# An antibody against a cupin domain

The surface this antibody covers is made mostly of β-strands and loops on a cupin domain-containing protein from Comamonadaceae. It mixes charged side chains with hydrophobic patches and a histidine-bearing loop.

Target: METLPTFDEFRTQALARGADEVLERVWAPGTVLELHTHPFDADALVVQGEMWLGEDGRERRLLAGDTFQLPAGKPHTERYGAEGATYWVARRNV

Starting heavy and light variable domains: VH: QVQLVESGGGVVQPGRSLRLSCAASGFRFRMYEMHWVRQAPGKGLEWVAVMLEDSSVKDYVDSVKGRFTISRDNSKNTLYLQMNRLRAEDTAVYYCARHDYTVTGRSGTHSSGGLDVWGQGTTVTVSS VL: DIQMTQSPSSLSASVGDRVTITCRASQGVKKLLGWYQQKPGKAPKRLIYAASRLASGVPSRFSGSGSGTEFTLTISSVQPEDFVTYYCLQGYSLKHTFGGGTKVEIK

Numbering runs sequentially along each chain. All structures and binding outcomes here are computational estimates, and none has been measured. Each candidate is made from, and compared with, the best design so far, called the reference.

## The target's central strand and the turn beyond it

Problem: Light Y92, in CDR-L3, rests against target V26, A28 and P29. What does Y92N do?

Solution: The candidate ranks worse, and no reliable pose emerges. A small polar amide probably cannot cover this nonpolar patch as the ring does.

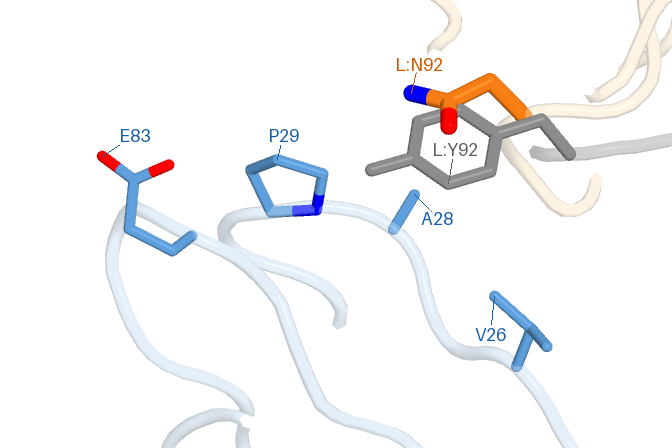
Light Y92N beside target V26, A28 and P29, with the old side chain gray, the new one orange and the target blue. The close-ups each come from a single predicted structure, whose polar contacts are dashed; the text follows the consensus of the predictions, so the two can differ.

Problem: Heavy E33, in CDR-H1, forms a salt bridge with target R25, while the backbone of heavy S111, in CDR-H3, hydrogen-bonds to target E24. How does E33D/S111D fare?

Solution: Predicted binding is weaker, and the placement is uncertain. The shorter acid may fall short of target R25, or heavy D111 may repel target E24; the pair cannot separate these possibilities.

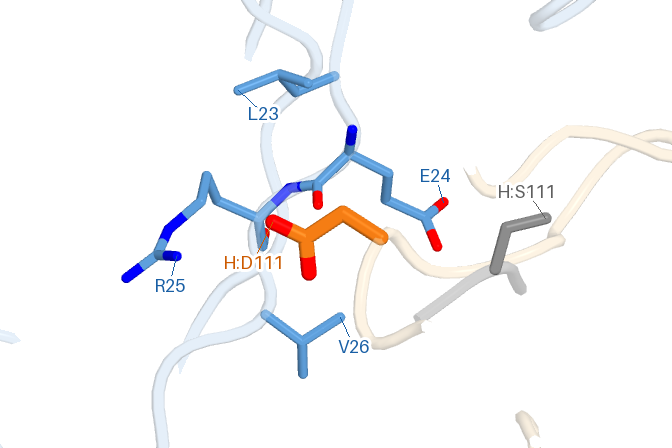
Heavy S111D, overlaid on the earlier pose, near target L23, E24, R25 and V26.

## The heavy-chain loops

Problem: Heavy R28, in CDR-H1, only grazes target D20, E21 and N93. What follows from R28Y?

Solution: The modelled interface deteriorates, leaving no dependable pose. Arginine's positive charge may help near these acids even without close contact.

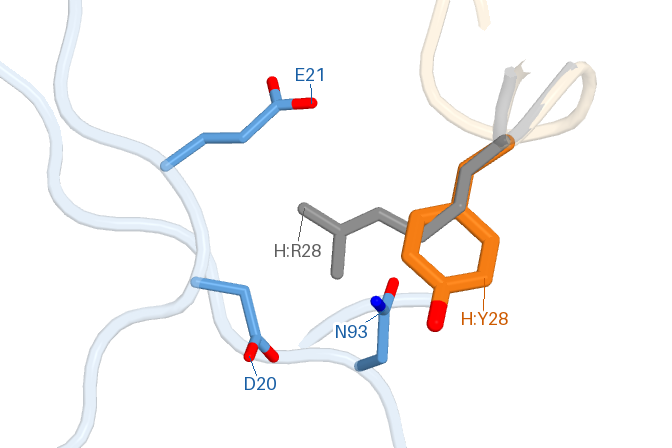
Heavy R28Y near target D20, E21 and N93.

Problem: Heavy T109, in CDR-H3, brushes target E24. Does T109Q change anything?

Solution: The candidate ranks about the same, so the reference stays. Glutamine finds no consistent partner. The backbone of heavy G108 gains a hydrogen bond to target D8, while heavy L52 loses its packing against target W27, changes that may offset each other.

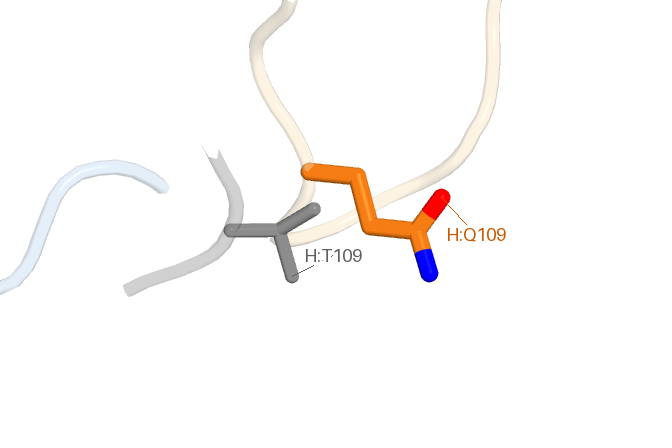
Heavy T109Q, with the old binder overlaid on the new pose and no target residue close enough to draw.

Problem: Heavy M31, in CDR-H1, lies against target E21, F40 and R91, and its backbone hydrogen-bonds to that arginine. Heavy D54, in CDR-H2, meets target H36, T37 and H38. What about M31L/D54S?

Solution: The modelled interface improves, and this becomes the reference. Leucine keeps the backbone bond and now packs against target N93, while serine packs only against target H36. The reduced packing does not explain the gain. Burying serine may cost less than burying aspartate, but neither mutation can be credited alone.

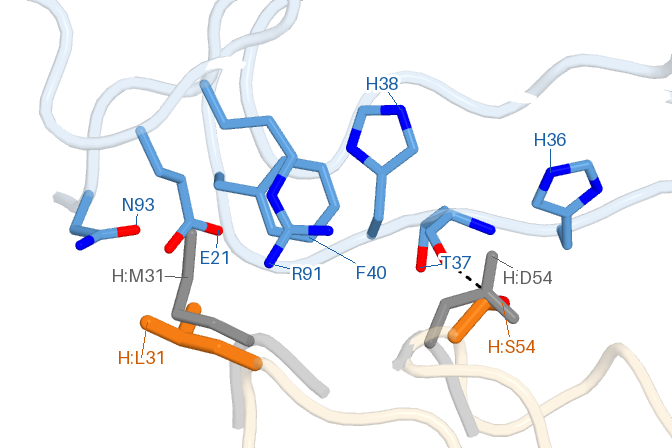
Heavy M31L/D54S among target E21, H36, T37, H38, F40, R91 and N93.

Problem: Heavy R28 now makes only glancing contact with target N93. How does R28M compare?

Solution: Predicted binding is much weaker. Methionine grazes the same residue, but heavy R30 loses its hydrogen bond to the target P39 backbone, and heavy L31 loses its packing on target N93. Arginine may help position the whole loop in a way that neither methionine nor tyrosine can.

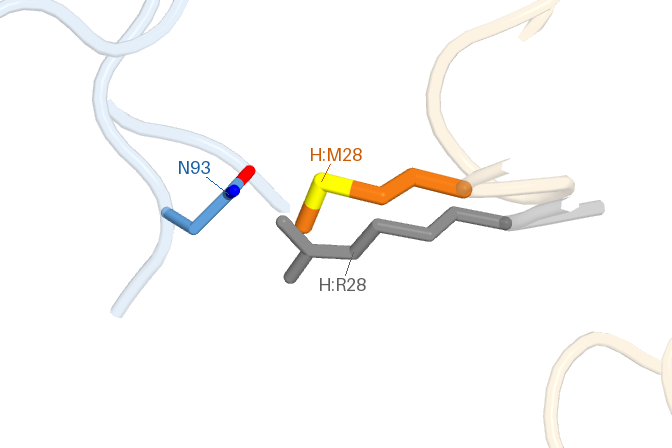
Heavy R28M next to target N93.

## Around target V26 and P39

Problem: Light L32, in CDR-L1, sits against target V26. What happens with L32V?

Solution: It ranks worse. Valine hardly reaches target V26, although heavy H110 gains packing against target F7. Leucine's extra length seems needed to close this hydrophobic contact.

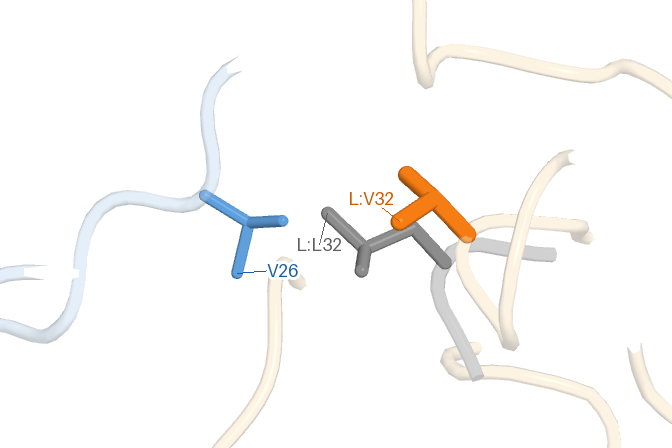
Light L32V facing target V26.

Problem: Heavy R28 skims target N93, and nearby heavy R30 hydrogen-bonds to the target P39 backbone. What is the effect of R28Q/R30L?

Solution: The modelled interface deteriorates sharply, with no trustworthy pose. Two positive charges are gone, and leucine's side chain cannot donate a hydrogen bond. Since other replacements of heavy R28 already hurt, the share due to R30L is unknown.

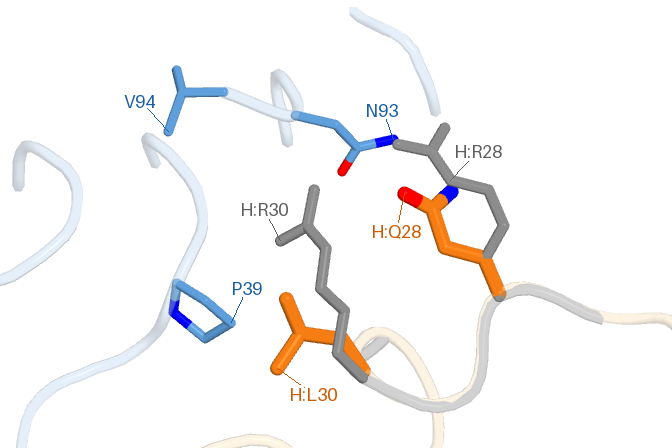
Heavy R28Q/R30L, overlaid on the earlier pose, near target P39, N93 and V94.

## CDR-L3 and the target turn

Problem: Light Y92 still covers target V26, A28 and P29. What comes of Y92K?

Solution: This candidate ranks far worse and cannot be placed with confidence. Lysine is long but, like asparagine, lacks the broad, flat face this patch appears to favor.

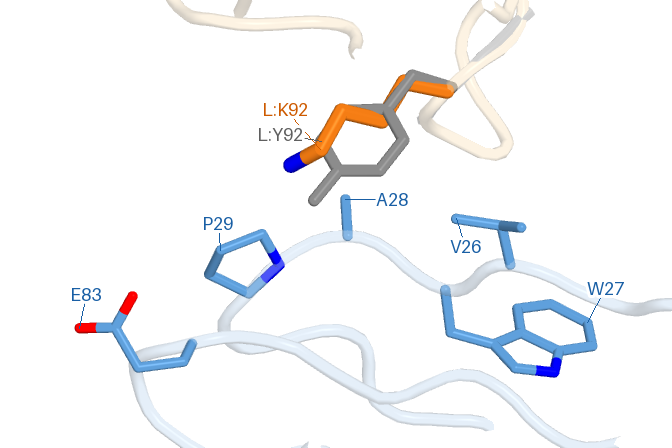
Light Y92K, overlaid on the earlier pose, beside target V26, W27, A28 and P29.

Problem: Neighboring light S93 just touches target A28. How does S93R do?

Solution: Predicted binding is far weaker, and no convincing pose results. A large charged residue may disturb the loop that presents light Y92, though no contacts are available to show this.

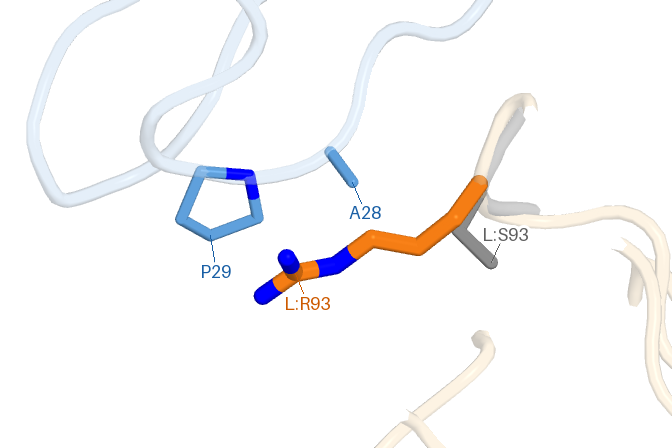
Light S93R near target A28 and P29.

## CDR-H2 and CDR-H3

Problem: Heavy S56, in CDR-H2, hydrogen-bonds to the target L35 backbone, and heavy S111 rests on target E24. What does S56Y/S111Y bring?

Solution: The candidate ranks worse. Heavy Y56 trades the hydrogen bond for packing against target H36, and heavy Y111 makes no lasting contact. Small side chains may fit these sites better, but either mutation could be responsible.

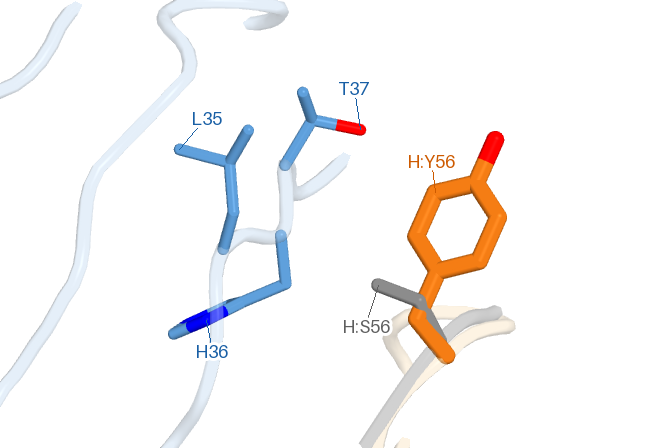
Heavy S56Y beside target L35, H36 and T37.

Problem: Heavy Y101, in CDR-H3, packs against target L23 and R25 and hydrogen-bonds to the latter. How does Y101H fare?

Solution: Predicted binding is stronger, making this the new reference. Histidine keeps the packing on target L23, gives up target R25 and hydrogen-bonds to target E21. Heavy R30 and L31 also settle against target V94, with heavy L31 leaving target N93. The smaller ring probably benefits from pairing with the acid while still covering the leucine.

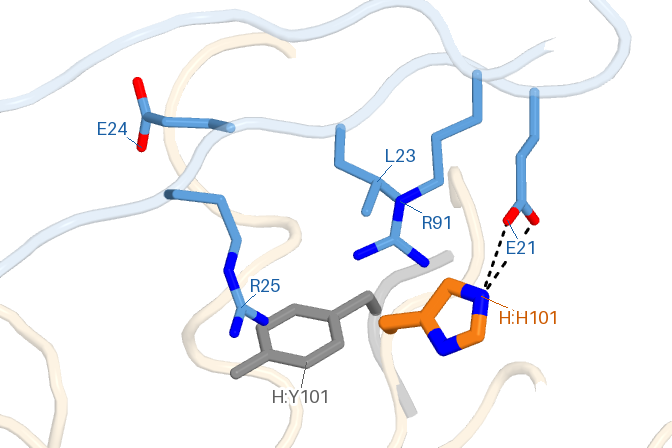
Heavy Y101H among target E21, L23, E24, R25 and R91.

Problem: Heavy V57, in CDR-H2, contacts target L33 and H36. What does V57I change?

Solution: It ranks better and is carried forward as the reference. Isoleucine keeps both contacts and also reaches target E34. Its extra carbon likely fills spare room while preserving valine's branched shape.

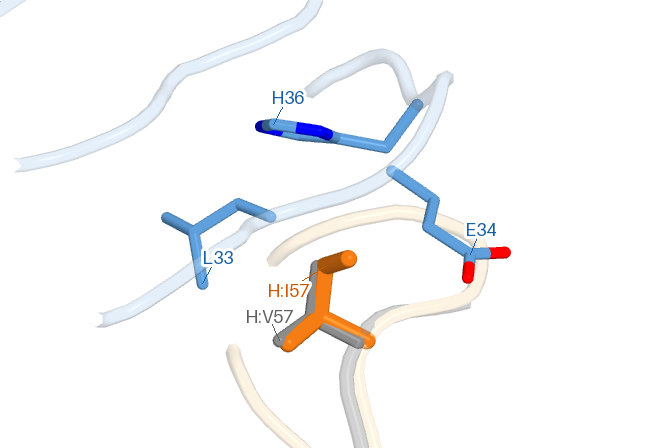
Heavy V57I against target L33, E34 and H36.

## Target residues along L35 and P29

Problem: Light S93 still only brushes target A28. What does S93R do in this updated reference?

Solution: Again, the candidate ranks far worse. Yet arginine packs on target A28 and hydrogen-bonds to the target P29 backbone, and heavy R30 gains a hydrogen bond to the target V94 backbone. These contacts do not explain the result. Loop strain or the cost of burying a charge might outweigh them.

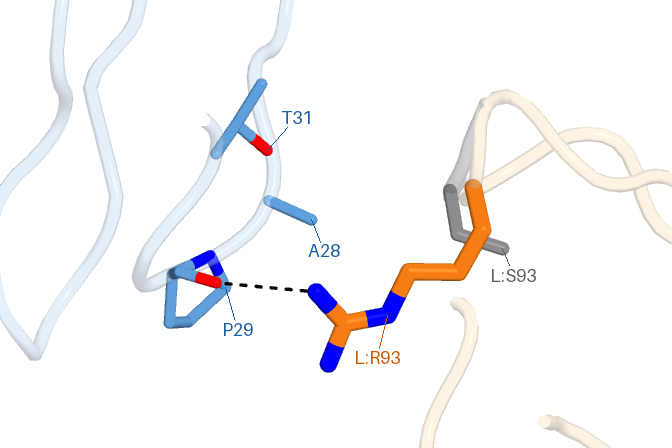
Light S93R near target A28, P29 and T31.

Problem: Heavy S56 bonds to the target L35 backbone, and light Y92 spans target V26, A28 and P29. What results from combining heavy S56T with light Y92A?

Solution: The modelled interface deteriorates greatly. Threonine retains the hydrogen bond, whereas alanine merely grazes target A28. Given the other light Y92 mutations, losing the ring is the likelier cause, although this pair does not isolate it.

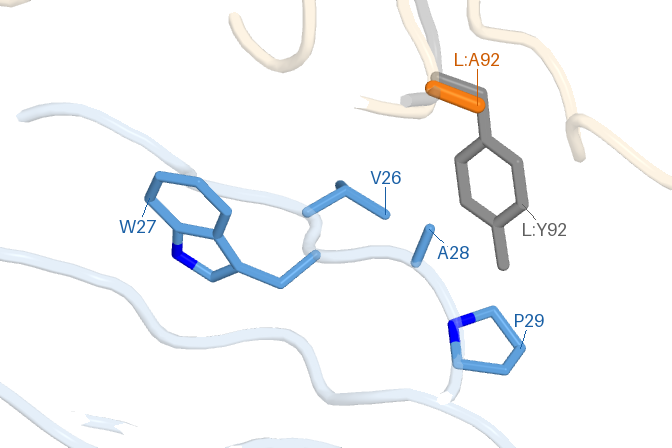
Light Y92A beside target V26, W27, A28 and P29.

## What this target wants

The best design carries heavy M31L/D54S/V57I/Y101H with an unchanged light chain. It ranks far better than the start, and its interface is predicted with confidence.

Its sequence: VH: QVQLVESGGGVVQPGRSLRLSCAASGFRFRLYEMHWVRQAPGKGLEWVAVMLESSSIKDYVDSVKGRFTISRDNSKNTLYLQMNRLRAEDTAVYYCARHDHTVTGRSGTHSSGGLDVWGQGTTVTVSS VL: DIQMTQSPSSLSASVGDRVTITCRASQGVKKLLGWYQQKPGKAPKRLIYAASRLASGVPSRFSGSGSGTEFTLTISSVQPEDFVTYYCLQGYSLKHTFGGGTKVEIK

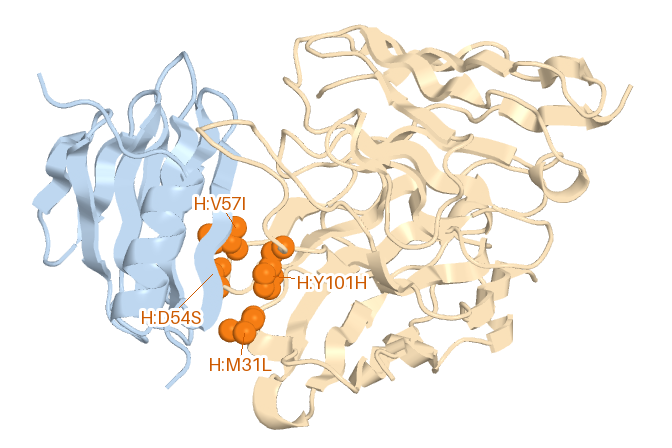
The final complex, with the target pale blue, the binder pale orange and side chains that differ from the start as orange spheres.

The predictions favor broad hydrophobic cover over target V26, A28 and P29, supplied by the ring of light Y92 and the reach of light L32. Along target L33 to T37, they favor the branched bulk of heavy I57 next to small polar residues: heavy S54, S55 and S56, the latter two bonding to the target backbone. Heavy S54 is supported only together with heavy L31.

The charged strands are met by polar partners. Heavy H101 bonds to target E21 while covering target L23, and heavy E33 and E53 form salt bridges with target R25 and R91. The backbones of heavy H110 and S111 hold target E24, and heavy L52 packs on target W27. Of these positions, only heavy 101 is tested alone.

The predictions argue against replacing heavy R28 with a neutral residue, shortening light L32, removing the light Y92 ring or putting arginine at light 93. Here a modest contact can belong to an important residue, and added contacts need not mean stronger predicted binding.